User: The target is an ABM domain-containing protein from Pseudomonadota.

Target sequence: MKNLVIVSFPAKVETLDQLKELLEAALPDTRSFDGCISVRTFIEESSNTIHLIEDWETLEHQANYLSWRIETGLLDLLEPLLLGGASSLKATICGPELTDI

Starting nanobody, numbered sequentially along the chain: QLQLQESGPGLVKPSETLSLTCTVSGGSISYSFFYWSWIRQPPGKGLEWIGHIDHDGNTKYNPSLENRVTISVDTSKNQFSLKLSSVTAADTAVYYCARRIKSSLDPLAADYRGQGTLVTVSS

Computed backbone of the complex, before any changes:
């Protein structure tokens, strides 16, 4: 079953290309992480925000993944790249698709 | 390294308000992907989730306690707090503060937890 998590990276204008490079380097490990079904990437041009559309087998798999990224220093790498620093990184936890609507 | 430390009075009189603060060091309370939780363990009993708060101040409380509980966050001080009103001897417990990644759905889950502080309700 797919569980949706949306992760949003509001980049500074000056560092958008660096953010793209960071994500390009990181996402192979994300896509191969236990329980990751897929990650699609989109840019919201008006805000220089990159959105990751993540499908996970369970939400706990995504929690384990995020824990691993935090422990291995992702937030430190993001701090200079994001408008407002790493605290501006947003995760929207949606879970499974609503099939009744 | 991330550390969570509970502080507050260890003795509270019946009918008064229990008030605790959790100070977070070695990391930031401002990230959107965490809940900051209060959990307690009465003597000889299991863990009980009290509630949580996120960085924006959104709260959720254990229904059995919700009319007596207020959790608040002060991001400028990197702290969050618990107030539990109208206490009785049944509220005597070790109180813990904790961090939970939002996608971990078990309210007792924590990737970091404080050492705990005993609060005794006694006249």
């Amino acid at each position: 079953m797919k569980n949706l998590v949306i992760v949003s990276f509001p980049a500074k204008v000056e560092t958008l290309d660096q953010l793209k490079e960071l994500l390009e380097a990181a996402l192979p490990d994300t896509r191969s992480f236990d329980g990751c079904i897929s990650v699609r990437t989109f840019i919201e041009e008006s805000s220089n925000t990159i959105h990751l559309i993540e499908d996970w087998e369970t939400l706990e798999h995504q929690a384990n993944y995020l824990s691993w990224r935090i422990e291995t220093g992702l937030l430190d790498l993001l701090e200079p790249l994001l408008l407002g620093g790493a605290s501006s990184l947003k995760a929207t936890i949606c879970g499974p698709e609503l099939t009744d609507i | 390294q991330l550390q969570l430390q509970e502080s507050g009075p260890g003795l509270v009189k019946p009918s008064e308000t229990l008030s605790l603060t959790c100070t977070v060091s070695g990391g930031s309370i401002s990230y959107s992907f965490f809940y900051w939780s209060w959990i307690r363990q009465p003597p000889g009993k299991g863990l009980e989730w009290i509630g949580h708060i996120d960085h924006d101040g959104n709260t959720k409380y254990n229904p059995s306690l919700e009319n007596r509980v207020t959790i608040s966050v002060d991001t400028s001080k990197n702290q969050f707090s618990l107030k539990l009103s109208s206490v009785t001897a049944a509220d005597t417990a070790v109180y813990y503060c904790a961090r939970r990644i939002k996608s971990s759905l078990d309210p007792l889950a924590a990737d970091y937890r404080g050492q705990g502080t005993l609060v005794t309700v006694s006249s």

Expert: All structures and effects described here are computed, not measured by experiment.

User: The first step changes binder Lys102 to Ile in CDR3, where the lysine only grazes target Ile93. What is the expected effect on binding?

Expert: It is expected to enhance binding, so Ile102 enters the template, the best design so far, on which each step builds. It packs against target Ala91 and Ile93, nonpolar strand residues that probably suit a hydrocarbon side chain better than a charged one.

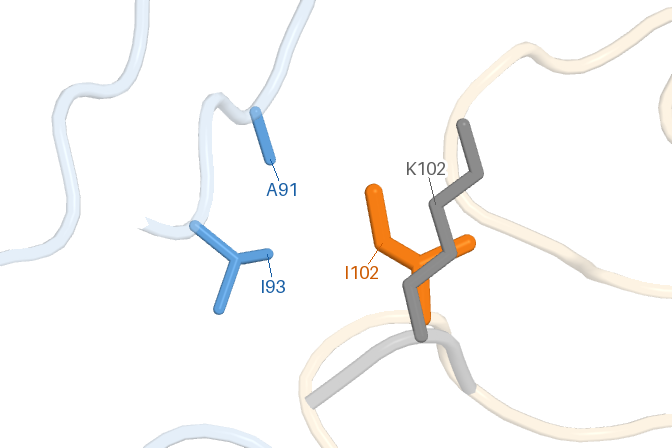
Lys102 to Ile, with the old side chain gray, the new one orange, and target Ala91 and Ile93 blue. These views use one predicted model apiece and draw its polar contacts as dashes; the text counts only contacts that most of the models share.

User: Ser104 in CDR3 hydrogen-bonds to target Glu60. Is Ser104 to Val likely to make the binder stickier?

Expert: No, likely far less sticky, and the template stands. Valine just brushes target Ala63 and has no hydroxyl to offer the glutamate, which may explain the loss.

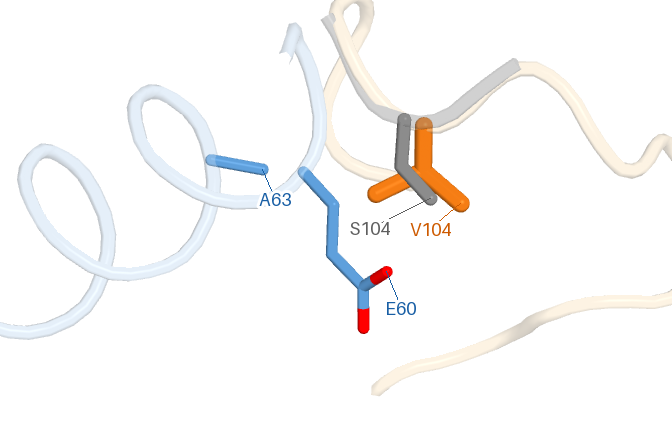
Ser104 to Val, with target Glu60 and Ala63.

User: Tyr31 in CDR1 rests on target Leu75, Ala86 and Ser87. Which way does binding move with Tyr31 to Val?

Expert: Downward: predicted binding deteriorates, so tyrosine stays. Valine reaches only Leu75, although binder Phe33 gains contact with target Ala91. It seems too short to span the patch that the ring covers.

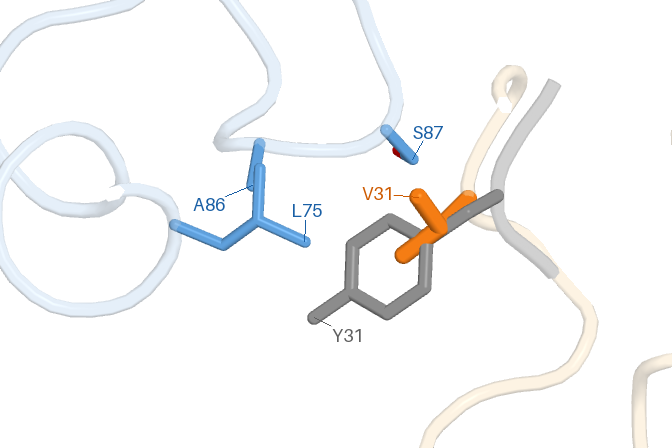
Tyr31 to Val, with target Leu75, Ala86 and Ser87.

User: Ser103 in CDR3 hydrogen-bonds to target Gln62 and the Ala63 backbone and touches Ala63 and Ile93, while binder Ser104 bonds to target Glu60. Is combining Ser103 to Thr with Ser104 to Val deleterious?

Expert: Yes, it is predicted to be strongly deleterious, and neither is kept. The model cannot place this binder reliably, so its contacts are unknown. Val104 alone is already costly and may account for much of this.

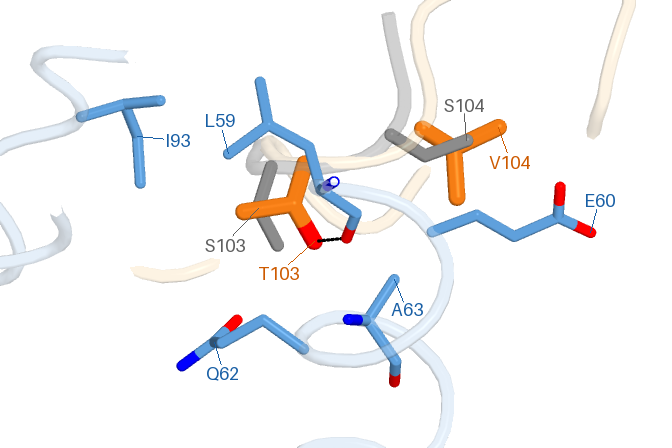
Ser103 to Thr and Ser104 to Val, with target Leu59, Glu60, Gln62, Ala63 and Ile93.

User: What should I expect from binder Tyr31 to Ile, replacing the ring that lies on target Leu75, Ala86 and Ser87?

Expert: It is expected to diminish binding, leaving the template unchanged. Isoleucine only skims Leu75 and Ser87. As with valine, hydrophobicity apparently cannot replace the ring's reach.

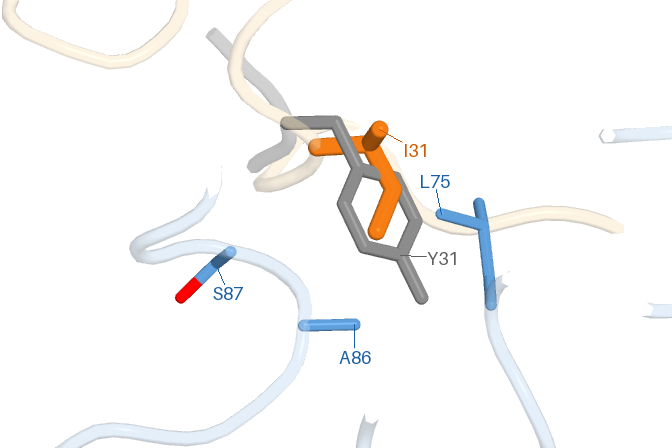
Tyr31 to Ile, with target Leu75, Ala86 and Ser87.

User: Ser32 in CDR1 hydrogen-bonds to the backbone of target Leu89. Would Ser32 to Asn make the binder stickier?

Expert: No, likely about the same, so serine remains. Asparagine keeps that bond and adds contact with target Lys90. Either small polar side chain seems able to serve the backbone.

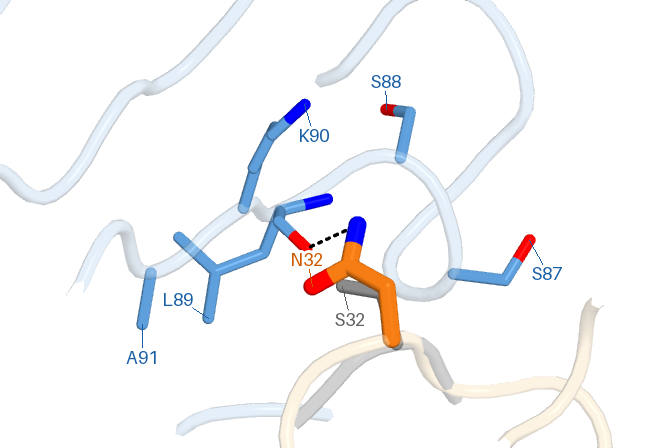
Ser32 to Asn, with target Ser87 through Ala91.

User: Binder Ile102 touches target Ala91 and Ile93, and binder Ser103 engages target Gln62, Ala63 and Ile93. In which direction does Ile102 to Lys plus Ser103 to Thr move binding?

Expert: Downward in the prediction, and the pair is dropped. Lysine touches Ile93 but loses Ala91, while threonine keeps the hydrogen bonds and meets target Leu59 and Ile93. Undoing the earlier gain probably contributes, but this step cannot separate the substitutions.

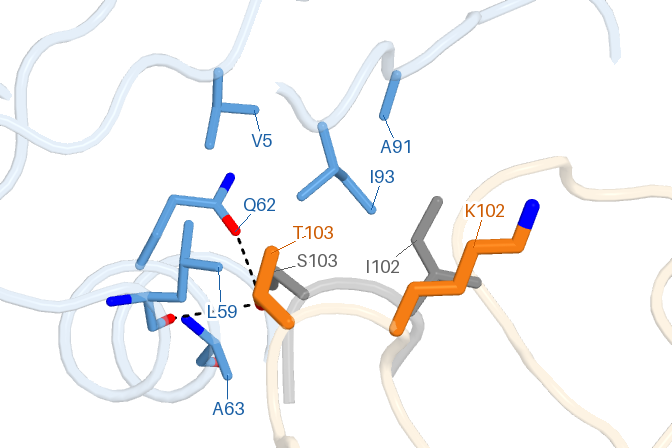
Ile102 to Lys and Ser103 to Thr, with target Leu59, Gln62, Ala63, Ala91 and Ile93.

User: Ser30 in CDR1 makes glancing contact with target Ser87. Is Ser30 to Asn deleterious?

Expert: No, it is predicted to be advantageous, and Asn30 joins the template. Its contact with Ser87 is just as faint, so the contacts do not explain the gain.

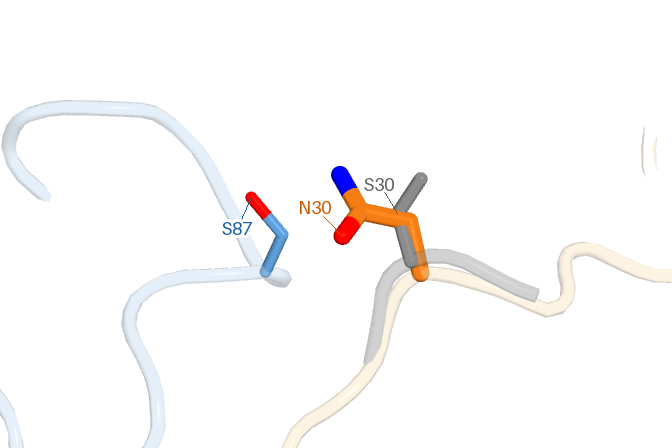
Ser30 to Asn, with target Ser87.

User: What is the expected effect of binder Ser103 to Thr alone, given serine's hydrogen bonds to target Gln62 and the Ala63 backbone?

Expert: Weaker binding is expected, so serine stays. Threonine preserves those bonds and the packing on target Ala63 and Ile93, and adds Leu59. No lost contact explains the drop; perhaps the extra methyl crowds a tight site.

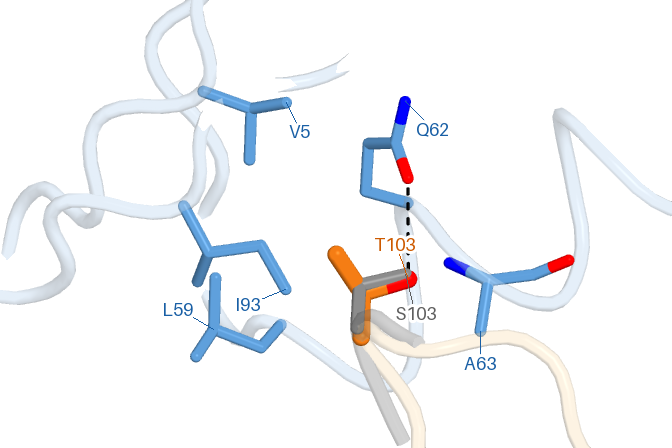
Ser103 to Thr, with target Val5, Leu59, Gln62, Ala63 and Ile93.

User: Tyr112 in CDR3 hydrogen-bonds to target Glu71. Is the binder likely to be stickier with Tyr112 to Lys?

Expert: Yes, likely stickier, and the template takes Lys112. It forms a salt bridge with Glu71, and binder Asp111 gains a hydrogen bond to target Ser67. Pairing a positive charge with this acidic helix residue plausibly drives the gain.

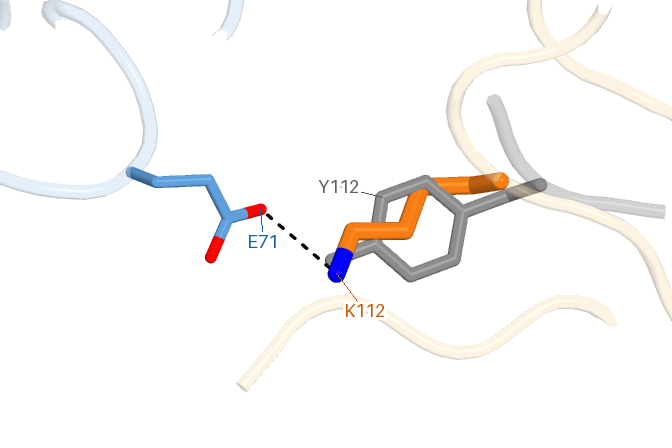
Tyr112 to Lys, with target Glu71.

User: Phe34 in CDR1 lies against target Ile70, while Ala110 in CDR3 has no lasting target contact. Which way does binding go with Phe34 to Leu plus Ala110 to Ser?

Expert: Upward: modelled binding improves, and both are carried forward. Leucine only grazes Ile70, and serine finds no steady partner on the target. The contacts offer no explanation, and neither substitution can be credited alone.

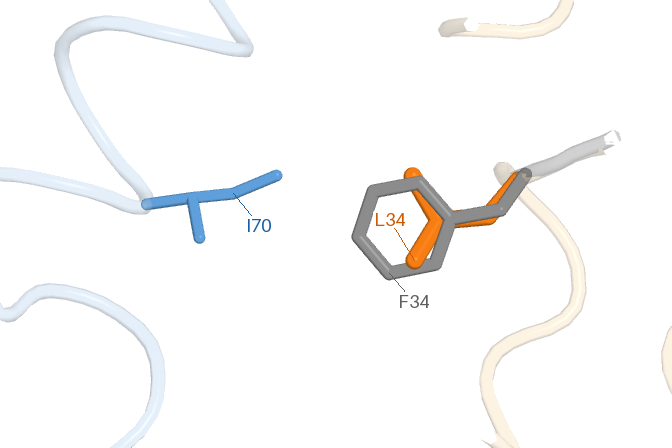
Phe34 to Leu, with target Ile70.

User: Binder Ile102 sits on target Ala91 and Ile93. Does Ile102 to Asp harm binding?

Expert: Yes, the predicted harm is large, so isoleucine stays. Aspartate retains only Ile93. A carboxylate on this nonpolar patch probably gives up water without finding a compensating partner.

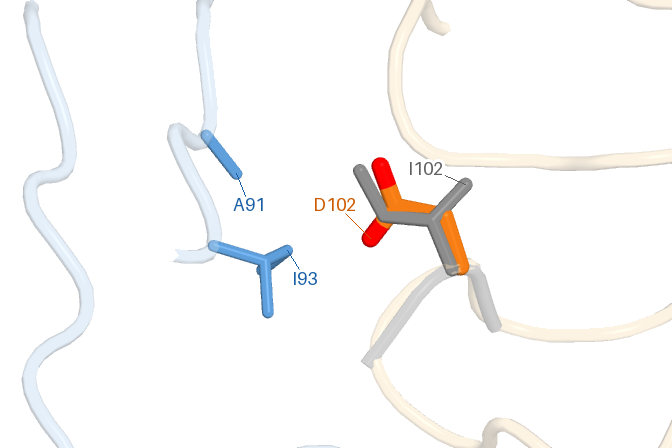
Ile102 to Asp, with target Ala91 and Ile93.

User: What is expected from binder Ser104 to Trp, replacing the hydroxyl that bonds to target Glu60?

Expert: It is expected to diminish binding greatly, and the template stands. Tryptophan leans on target Glu60 and Ala63 without that hydrogen bond. Binder Ser103 gains contact with target Leu59, while binder Asp111 loses its packing on target Ser67, suggesting that the bulky ring displaces the loop.

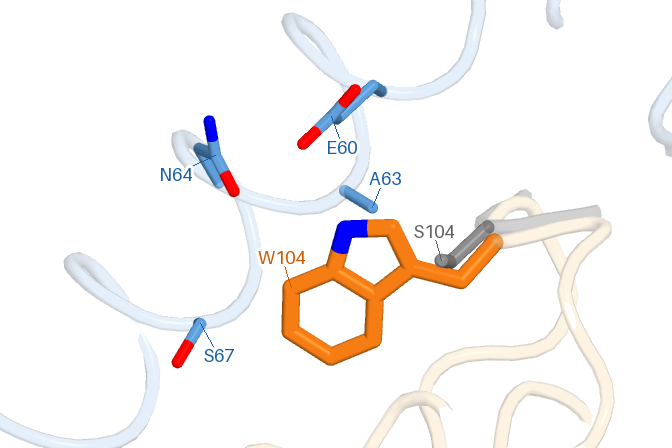
Ser104 to Trp, with target Glu60, Ala63, Asn64 and Ser67.

User: At that same partner of target Glu60, would Ser104 to Arg make the binder stickier?

Expert: No, likely less sticky, so it is not kept. Arginine forms a salt bridge with Glu60, touches target Ala63 and hydrogen-bonds to target Asn64, but binder Asp111 loses its bond and packing with target Ser67. Accommodating the long side chain may cost more than the charge pair returns.

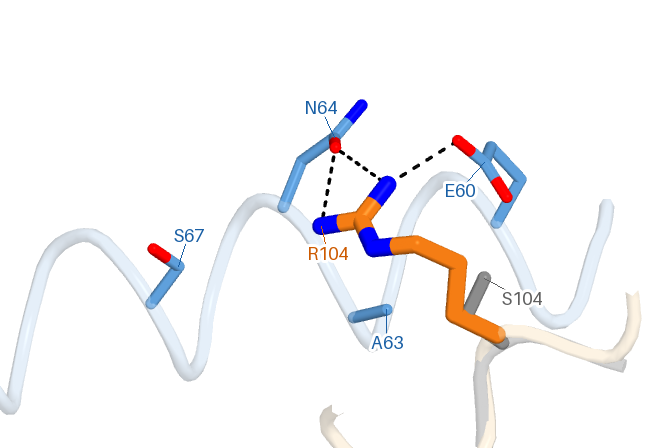
Ser104 to Arg, with target Glu60, Ala63, Asn64 and Ser67.

User: Asp111 in CDR3 touches and hydrogen-bonds to target Ser67. In which direction does Asp111 to Leu shift binding?

Expert: No clear shift is predicted, and the template keeps aspartate. Leucine makes no stable target contact, and binder Leu105 loses target Leu59. Binder Arg99 now bonds to target Ser67, which may compensate.

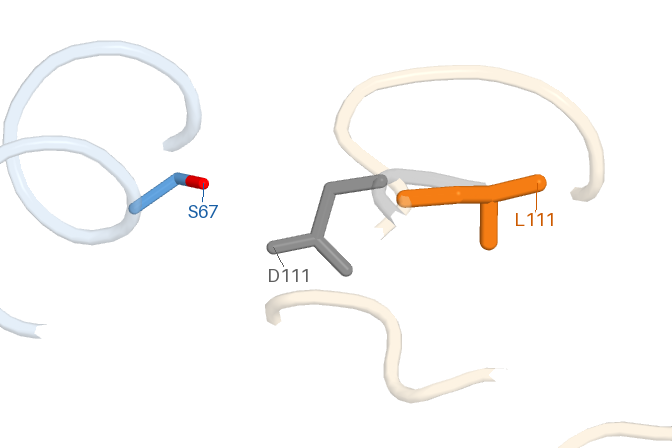
Asp111 to Leu, with target Ser67.

User: Binder Leu34 only brushes target Ile70. Is Leu34 to Met deleterious?

Expert: No, it is computed to be roughly neutral, and leucine remains. Methionine also just brushes Ile70, while binder Ile101 loses contact with target Ser67. Such a marginal contact probably discriminates little between similar nonpolar residues.

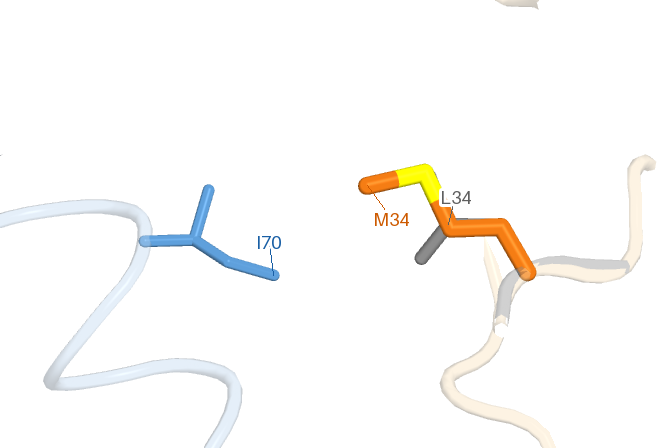
Leu34 to Met, with target Ile70.

User: Binder Ser103 bonds to target Gln62 and the Ala63 backbone and touches Ile93. What effect is expected from Ser103 to Phe?

Expert: Much weaker binding is expected, so serine stays. The ring contacts target Val5, Leu59, Gln62, Ala63, Leu66, Ala91 and Ile93, but the hydrogen bonds vanish. Together with the threonine result, this suggests a snug site where a small hydroxyl-bearing residue beats extra bulk.

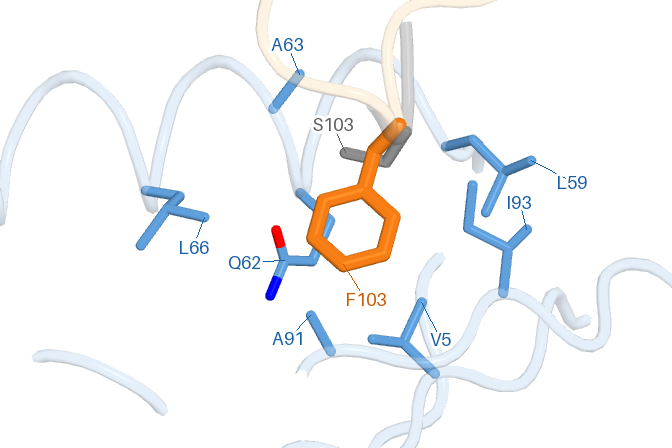
Ser103 to Phe, with target Val5, Leu59, Gln62, Ala63, Leu66, Ala91 and Ile93.

User: Is binder Ser104 to Met, replacing the serine bonded to target Glu60, likely to increase stickiness?

Expert: No, it likely reduces it, and the template is unchanged. Methionine rests on target Ala63 without bonding to Glu60, and binder Ser103 loses its bond to the Ala63 backbone. Again, a larger residue seems to disturb the loop's polar contacts.

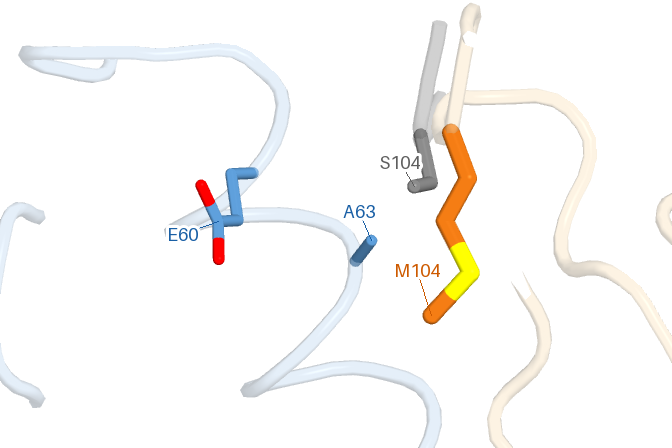
Ser104 to Met, with target Glu60 and Ala63.

User: Which design is best overall?

Expert: The template carrying Ser30 to Asn, Phe34 to Leu, Lys102 to Ile, Ala110 to Ser and Tyr112 to Lys. It is predicted to bind far better than the start, with a confidently modelled interface.

Its sequence is: QLQLQESGPGLVKPSETLSLTCTVSGGSINYSFLYWSWIRQPPGKGLEWIGHIDHDGNTKYNPSLENRVTISVDTSKNQFSLKLSSVTAADTAVYYCARRIISSLDPLASDKRGQGTLVTVSS

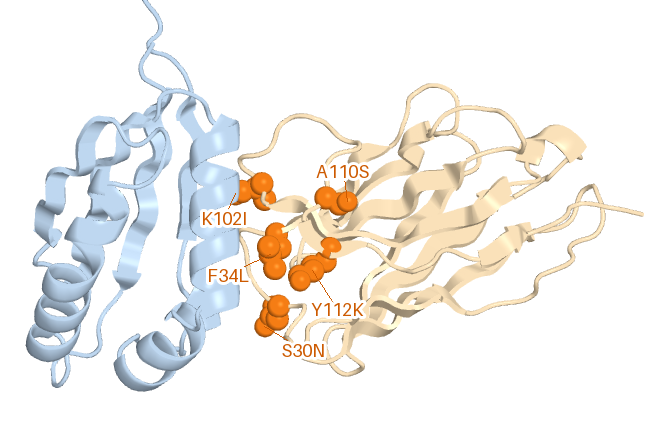
The final complex, with the target pale blue, the binder pale orange and the changed side chains as orange spheres.

User: What does this target want from a binder?

Expert: In CDR1, the predictions favor a broad ring at position 31, over target Leu75, Ala86 and Ser87, and serine or asparagine at 32 for the target's Leu89 backbone. Binder Phe33 covers target Leu66, Ile70, Leu75 and Leu89, and binder Ile101 and Leu105 add helix contacts, though none of these three is varied here.

In CDR3, they favor nonpolar isoleucine at 102 against target Ala91 and Ile93, serines at 103 and 104 to bond with target Gln62, Ala63 and Glu60, and a positive charge at 112 facing target Glu71. Binder positions 34 and 111 appear more tolerant.

They disfavor smaller aliphatic residues at binder position 31, charge at 102, and every larger replacement tried at 103 or 104, even those that add contacts.